# Tuning a minibinder against a DUF3806 protein

The target is a DUF3806 domain-containing protein.

Target sequence: MTFNISPLPEGQIRALRASFASLSSGSDETDFITVEEIQSTYDALLASKEMDEESLVALGVAFGEMICAQGDFEWVKLEDEYGSGPALALVGWDVVCSPIDMIEKRLEDGDAVDLVELCSDTIATIDRVVQAGEAGPRKP

Starting binder: MDIEKFIKEILELARKNKFNIIIARTADGGVSLIFYTRNSDGEFLEYVLRLLPDGRIKLYFPTPDEEMKRRIEEAYREYLEEKRR

Co-folded model of the target and the binder:
Amino acid sequence: MTFNISPLPEGQIRALRASFASLSSGSDETDFITVEEIQSTYDALLASKEMDEESLVALGVAFGEMICAQGDFEWVKLEDEYGSGPALALVGWDVVCSPIDMIEKRLEDGDAVDLVELCSDTIATIDRVVQAGEAGPRKP
Amino acid sequence: MDIEKFIKEILELARKNKFNIIIARTADGGVSLIFYTRNSDGEFLEYVLRLLPDGRIKLYFPTPDEEMKRRIEEAYREYLEEKRR
């Protein structure tokens, strides 16, 4: 198994962020997304059982922003044998998580989740991974 | 081939059991797959599949579920048997 991390264009991230604003409240506000709004949107999509890929991606990006708020993470393009897409990498380290996949998998399975807890578990696991030497520094 | 089948089986087992996946590259150029979740009792579970640059595989279980550990070890034993044949 192999994988590569490369920069993700900032305009692509802005477009993903903008799509959540239309999903979460239907308001014109685009400046601020709260943890409560992200959780409420997850719960609403879970209850509706009618969700499209755009909605799943937007919610996954919003969850990724929860992770970014808790640590020094950056959006990257992750490429592996199964495809490519946006992911979060810890700045300076060769370690990535896929918040969009985390959300999509759970909604697809019909599972409730505490997003604050999932975020906290992700941060703690990445910290352990770095401390245990499971991730090396990224090459410039 | 045989290693790709093993990795695919582990990924499918992780998916079936609601594990999240973190991917990391070690300083020596190996790849680590880190699987973590919370079970229905609220317990945090984690295991690691490390793919060494020389093709060896290491498994370890920082916070194991004993059932999941058994299933992973069984899959690894089956991989080794297929490799030997």
């Amino acid at each position: 198994m192999t994988f590569n991390i490369s920069p993700l264009p900032e305009g692509q991230i802005r477009a993903l962020r903008a799509s959540f604003a239309s999903l979460s409240s239907g308001s014109d506000e685009t400046d601020f997304i709260t943890v409560e709004e992200i959780q409420s949107t997850y719960d609403a999509l879970l209850a509706s059982k009618e969700m499209d890929e755009e909605s799943l991606v937007a919610l996954g990006v919003a969850f990724g922003e929860m992770i970014c708020a808790q640590g020094d993470f950056e959006w990257v393009k992750l490429e592996d044998e199964y495809g490519s897409g946006p992911a979060l990498a810890l700045v300076g380290w060769d370690v990535v998580c896929s918040p969009i996949d985390m959300i999509e998998k759970r909604l697809e399975d019909g599972d409730a989740v505490d997003l604050v807890e999932l975020c906290s578990d992700t941060i703690a696991t990445i910290d352990r991974v770095v401390q245990a030497g499971e991730a090396g520094p990224r090459k410039p | 081939m045989d290693i790709e089948k093993f990795i695919k089986e582990i990924l499918e087992l992780a998916r079936k059991n609601k594990f999240n996946i973190i991917i990391a590259r070690t300083a020596d150029g190996g790849v680590s797959l880190i699987f973590y979740t919370r079970n229905s009792d609220g317990e945090f579970l984690e295991y690691v599949l490390r793919l060494l640059p020389d093709g060896r595989i290491k498994l370890y279980f920082p916070t194991p579920d004993e059932e999941m550990k058994r299933r992973i070890e069984e899959a690894y034993r089956e991989y080794l048997e297929e490799k030997r044949r």

All structures and binding effects here are computed predictions, not measurements.

## Step 1. Does I23M/R38E/F44M/V48P reduce the binder's affinity?

Result: Yes, predicted affinity drops sharply, so the starting design remains the current lead. The variant cannot be placed reliably on the target. Binder R38 originally pairs with target E117 and D121, which would probably repel a glutamate, and proline at 48 may disrupt a binder strand.

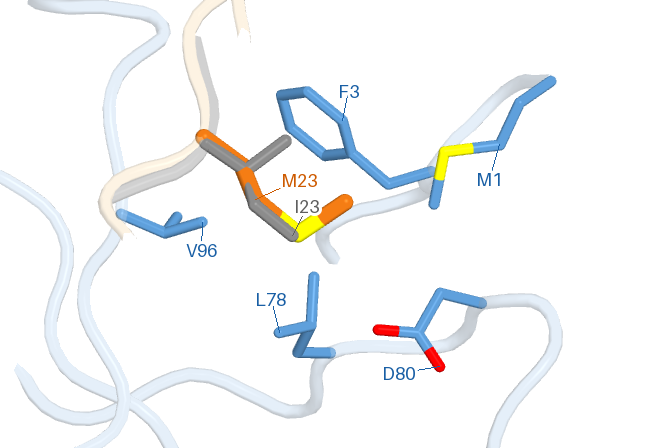
I23M, with the old side chain gray, the new one orange, and target F3, L78 and V96 blue. Each close-up shows one of several predicted models, with close polar atoms joined by dashes; the text counts only contacts that most of the models share.

## Step 2. How does A24S/R38W change binding?

Result: It severely erodes predicted binding. Serine adds a hydrogen bond to the target's E134 backbone, while tryptophan lies against target E117, L118 and D121 without arginine's salt bridges. Leaving those acids unpaired is plausibly costly, though serine may also contribute.

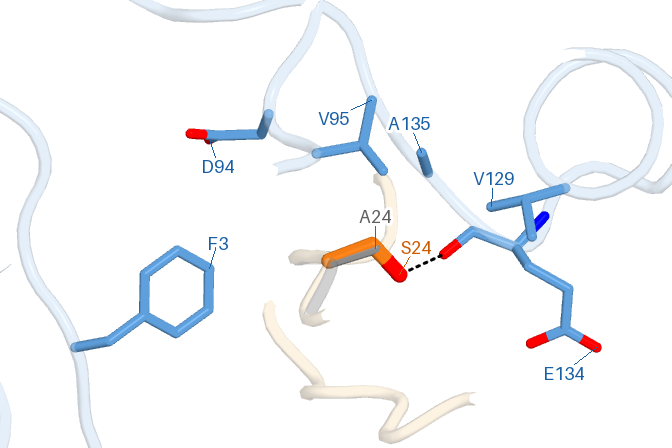
A24S near target V95, E134 and A135.

## Step 3. Does the T26N/L51I variant lose affinity?

Result: No, predicted affinity is preserved, but a tie does not replace the current lead. Asparagine trades threonine's packing against target E134 for a hydrogen bond to its backbone, and isoleucine makes fuller contact with target M1.

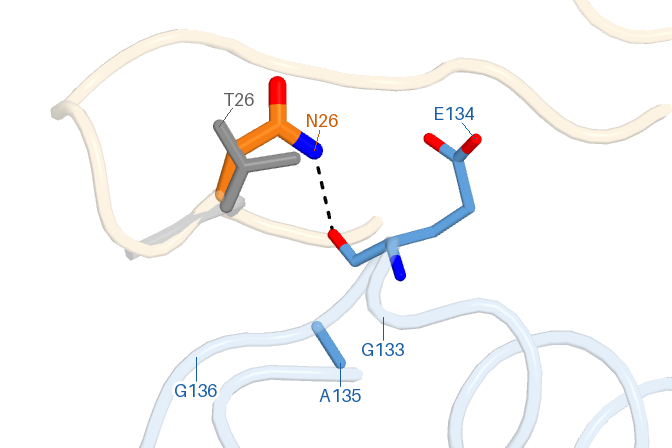
T26N beside target G133 through G136.

## Step 4. If we make L11K/I23M, do we lose affinity?

Result: No, modelled affinity is kept. Lysine retains contact with target Y82 and adds salt bridges to D80 and E81, while methionine reaches target L78. Lost packing at binder L33 and E46 may offset these gains.

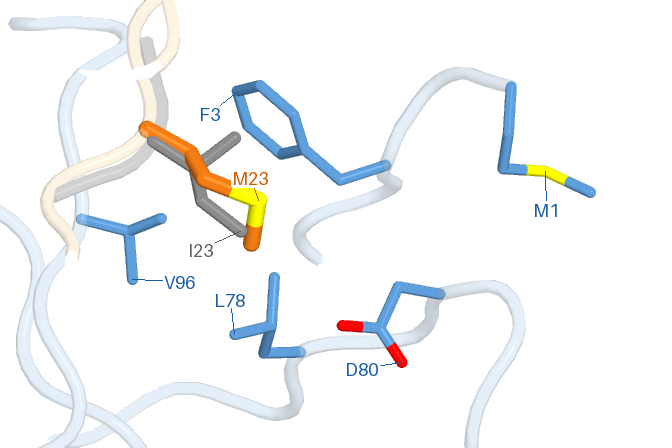
I23M among target F3, L78 and V96.

## Step 5. Does K18S/F19K/R25M/I34D reduce affinity?

Result: Yes, the predicted reduction is large. Binder K19 takes over K18's salt bridges to target D109 and D111, but methionine cannot replace arginine's bridge to target D94. I34D puts an acid against hydrophobic target V129 and near acidic E134, probably an unfavorable setting.

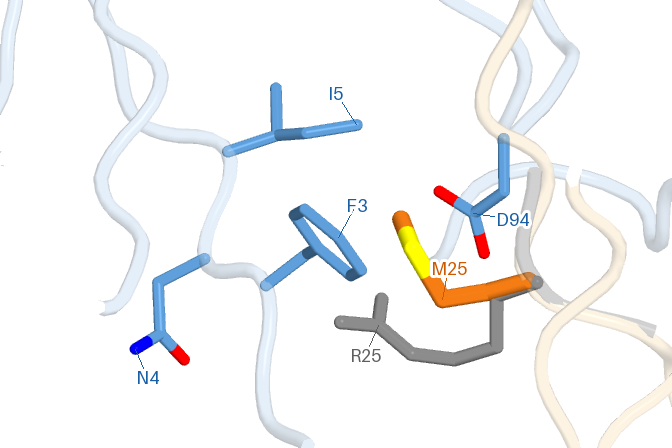
R25M near target F3, I5 and D94.

## Step 6. What does I23L/S32H do to binding?

Result: It leaves predicted binding about as is. Leucine extends its packing from target F3 to M1, L78 and V96. Histidine rests against target E134 without serine's hydrogen bond, so the effects may cancel.

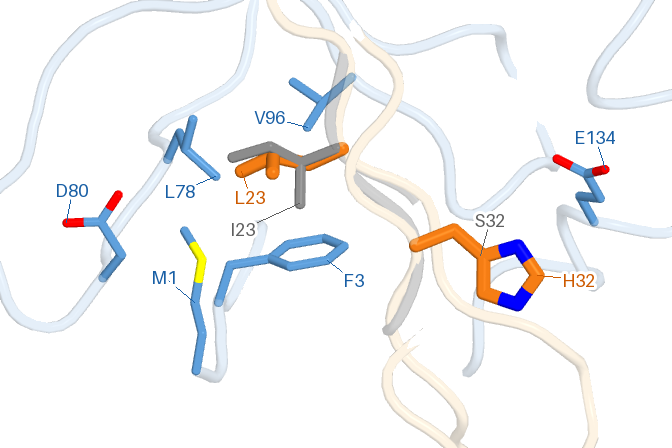
I23L/S32H with target M1, F3, L78, V96 and E134.

## Step 7. Does the A24G/R25W/A27Q/E46N variant lose affinity?

Result: Yes, much of its predicted affinity is lost. No dependable bound structure emerges to explain why. The mutations do remove the charges that pair with target D94 and R128, along with alanine's methyl group against target V95 and A135.

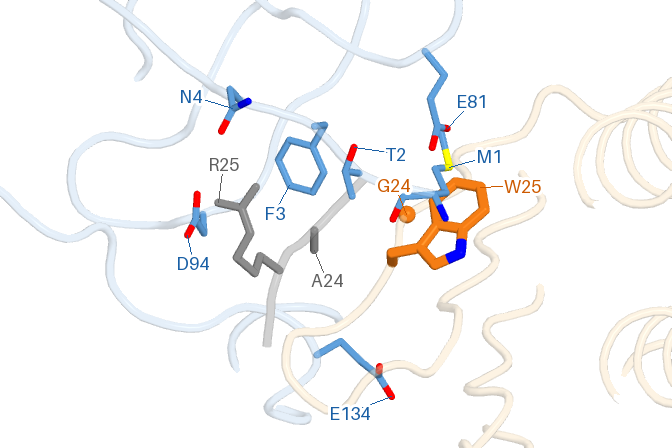
R25W and A24G laid onto the earlier design's pose, near target F3, D94 and E134.

## Step 8. If we make N20Y/R25Y/S32H/P62Y, does affinity fall?

Result: Yes, computed affinity falls. The tyrosines add contacts with target L118, I5 and R128, and histidine hydrogen-bonds to target E134. However, the hydrogen bond to target R106 and the salt bridge to D94 disappear, suggesting that extra bulk cannot replace these polar pairings.

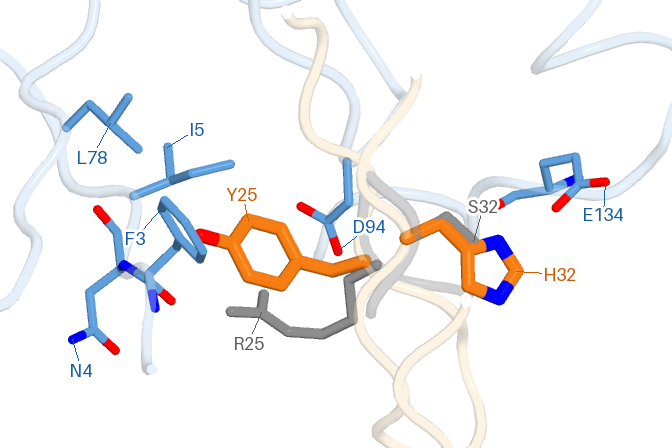
R25Y and S32H with target F3, I5, D94 and E134.

## Step 9. Does I7Q/R25L reduce affinity?

Result: Yes, it reduces predicted affinity. Glutamine gains contact with target M1. Leucine keeps the backbone hydrogen bonds to target D94 and G136, but loses arginine's D94 salt bridge and its hydrogen bond to the target's F3 backbone. Those losses probably matter, although salt bridges from binder K18 and R50 also break.

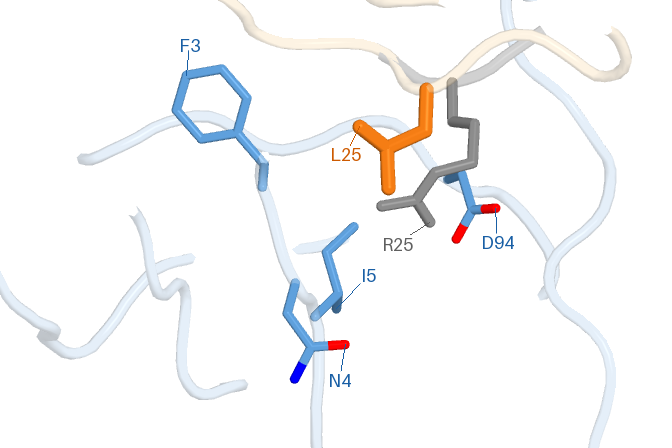
R25L beside target F3, I5 and D94.

## Step 10. How does N20D/I23L/V31I/S32N change binding?

Result: It boosts predicted binding, and this variant becomes the current lead. Aspartate replaces a hydrogen bond to target R106 with salt bridges to both K105 and R106. Leucine reaches target M1 and L78, isoleucine keeps valine's contact with target F3, and asparagine bonds to the target's E134 backbone.

Matching an acid to two basic residues is an appealing explanation, but these four mutations are never tested singly.

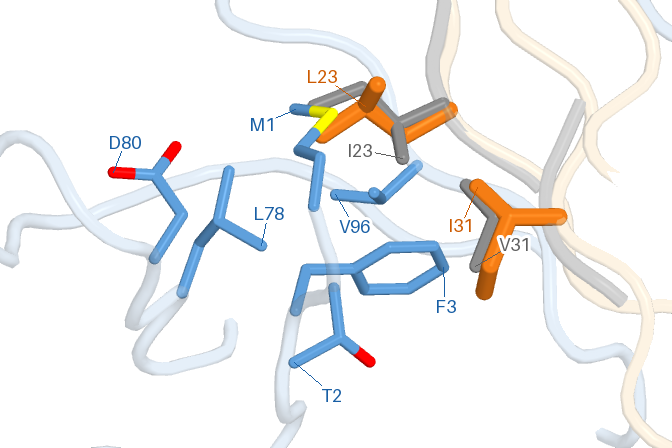
I23L and V31I near target M1, F3 and L78.

## Step 11. Does the R15D/A24N/I34D/Y36H variant lose affinity?

Result: Yes, predicted affinity is lost relative to the new lead. R15D removes a salt bridge to target D109, I34D gives up hydrophobic contact with target V129, and Y36H loses target D121 and T122, including a hydrogen bond. Asparagine's new contacts with target V129 and E134 apparently cannot compensate.

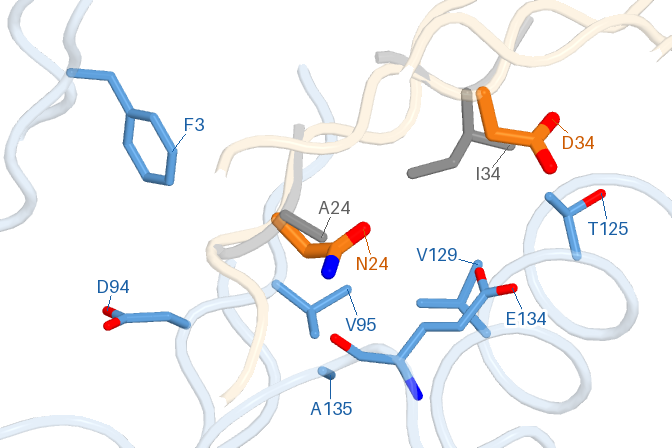
A24N and I34D among target V95, T125, V129 and E134.

## Step 12. If we make T26D/A27K, do we lose affinity?

Result: No, expected affinity holds. Aspartate sits against target E134 as threonine does, despite its charge. Lysine, in a binder loop, only grazes target G136, like the alanine it replaces.

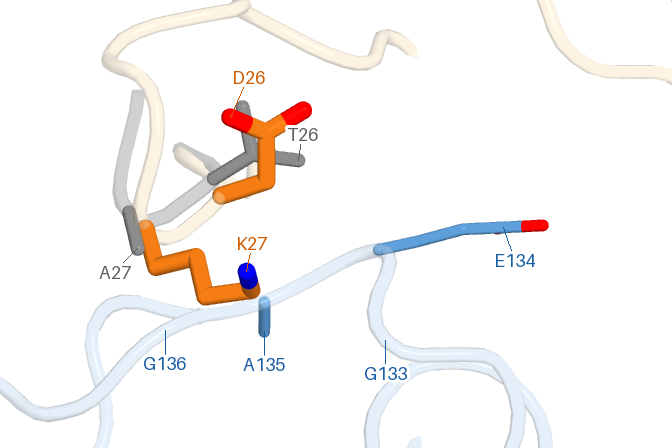
T26D/A27K alongside target E134 and G136.

## Step 13. Does T26D/F44Y reduce affinity?

Result: No, predicted affinity stays about level. Aspartate again keeps contact with target E134. Tyrosine preserves the ring's packing against target D121 and adds a hydrogen bond to T125, with no evident net benefit.

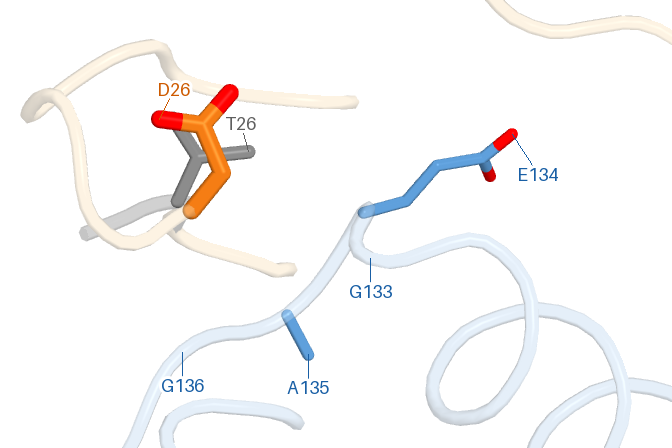
T26D near target G133, E134 and A135.

## Step 14. What does Y60K/Y79H do to binding?

Result: Modelled binding is essentially unchanged. Where tyrosine only brushes target E134 and R128, lysine forms a salt bridge with the first but approaches the positive charge of the second, possibly an even trade. Binder position 79 makes no lasting contact either way.

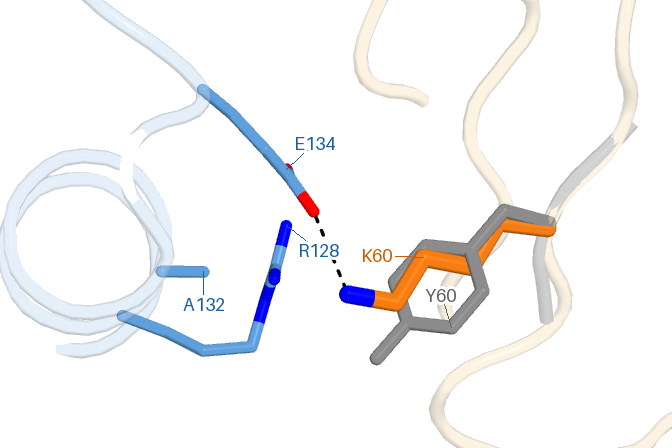
Y60K with target R128 and E134.

## Step 15. Does the E4R/K18G variant lose affinity?

Result: No, computed affinity is preserved. E4R removes an acid near target E81 but loses a hydrogen bond to the target's M1 backbone. Glycine gives up salt bridges to target D109 and D111, while binder R15 gains one with target E108, perhaps compensating.

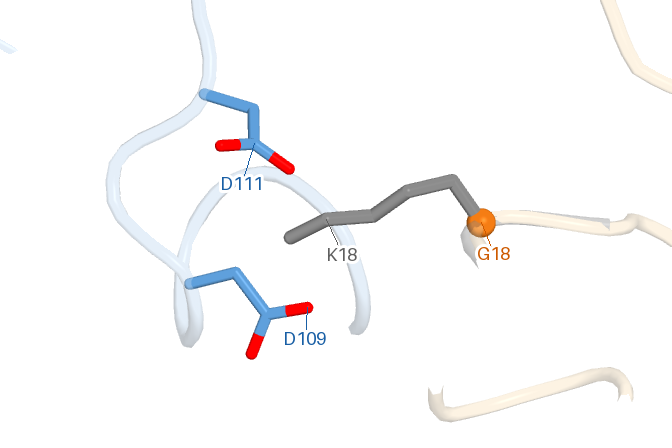
K18G near target D109 and D111.

## Step 16. If we make K18G/Y60K, does affinity fall?

Result: No, predicted affinity is kept. The bridges to target D109 and D111 vanish again, and binder K60 meets both target E134 and R128. A second tie without binder K18 suggests that its salt bridges are dispensable.

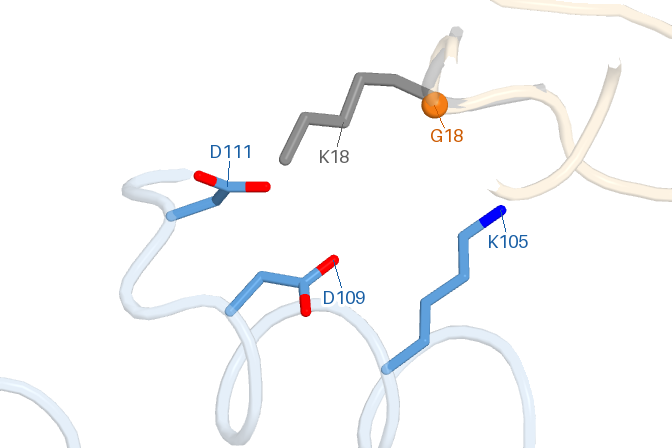
K18G beside target K105, D109 and D111.

## Step 17. Does E4R/T26D reduce affinity?

Result: No, it leaves modelled affinity much as it is. Arginine removes the like-charge pairing with target E81 but forms no salt bridge and loses the bond to target M1. Aspartate maintains contact with target E134.

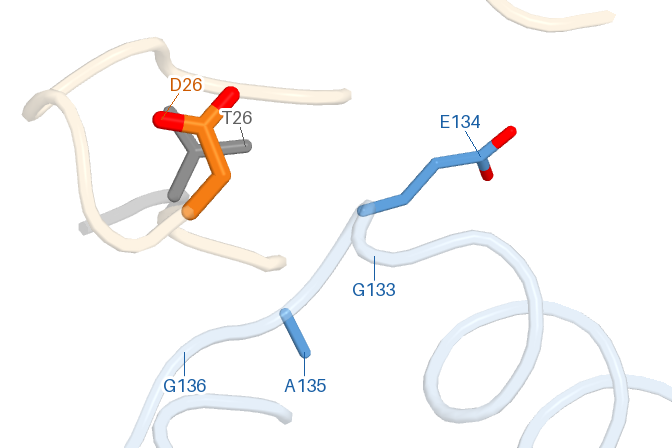
T26D next to target E134 and A135.

## Step 18. How does A24R/R38D/V48Y/Y60H change binding?

Result: It greatly erodes predicted binding. The bound arrangement is too uncertain to read contacts from. Arginine may crowd alanine's space against target V95 and A135, and aspartate at binder position 38 would probably repel target E117 and D121.

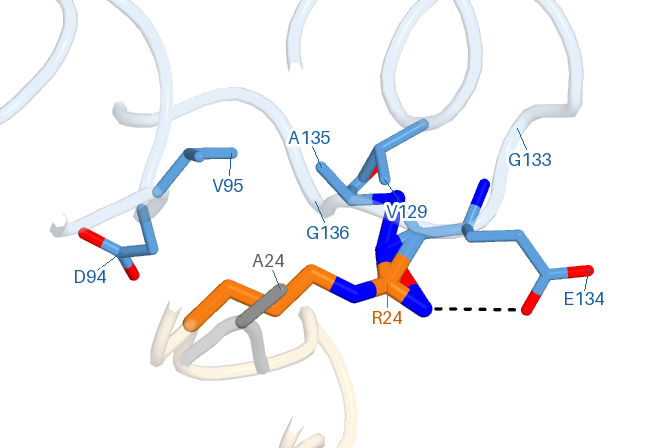
A24R with target V95, V129 and A135.

## Step 19. Does the E4R/I21L variant lose affinity?

Result: No, it gains predicted affinity and becomes the current lead. Arginine again removes the acid near target E81 while making little contact itself. Leucine, like isoleucine before it, only skims target V96 and C97. The earlier ties with E4R point toward I21L or the combination, but the contacts do not explain the gain.

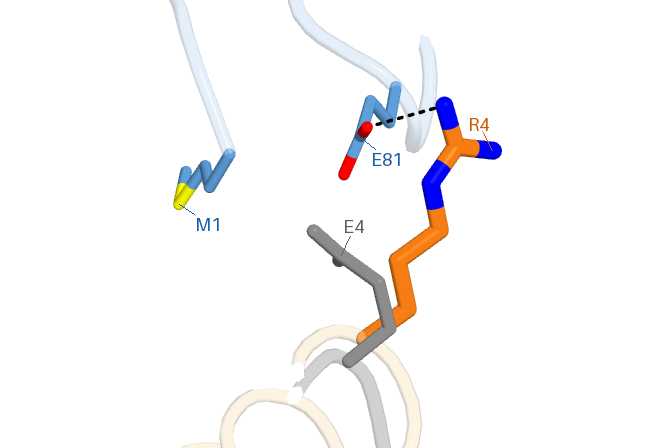
E4R near target M1 and E81.

## What this target wants from a binder

The best predicted design comes from step 19 and carries E4R/N20D/I21L/I23L/V31I/S32N. Its interface is modelled with confidence.

Final binder: MDIRKFIKEILELARKNKFDLILARTADGGINLIFYTRNSDGEFLEYVLRLLPDGRIKLYFPTPDEEMKRRIEEAYREYLEEKRR

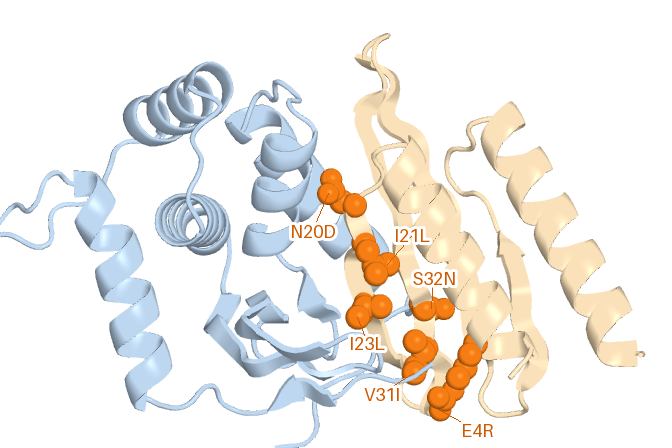
The final complex, with the target pale blue, the binder pale orange and mutated side chains as orange spheres.

The predictions favor a binder strand whose backbone, at positions 23 and 25, hydrogen-bonds to target V96, D94 and G136. Hydrophobic side chains surround it: binder L23, I31 and L33 cover the target's M1 and F3 patch, while binder I22 and I34 meet target I126 and V129. Small binder A24 fits against target V95 and A135, and binder Y36 offers a ring and a hydroxyl to target T122.

They also favor matched charges: arginine at binder 25 for target D94, arginine at 38 for target E117 and D121, and acids at 20 and 46 for target K105/R106 and R128, respectively. Binder positions 18, 26 and 60 appear more forgiving, and extra contacts alone do not ensure a gain.

The predictions argue against replacing binder A24, R25 or R38, or putting aspartate at 34. Every such variant fares worse, though always with other mutations present, so each position's individual cost remains an inference.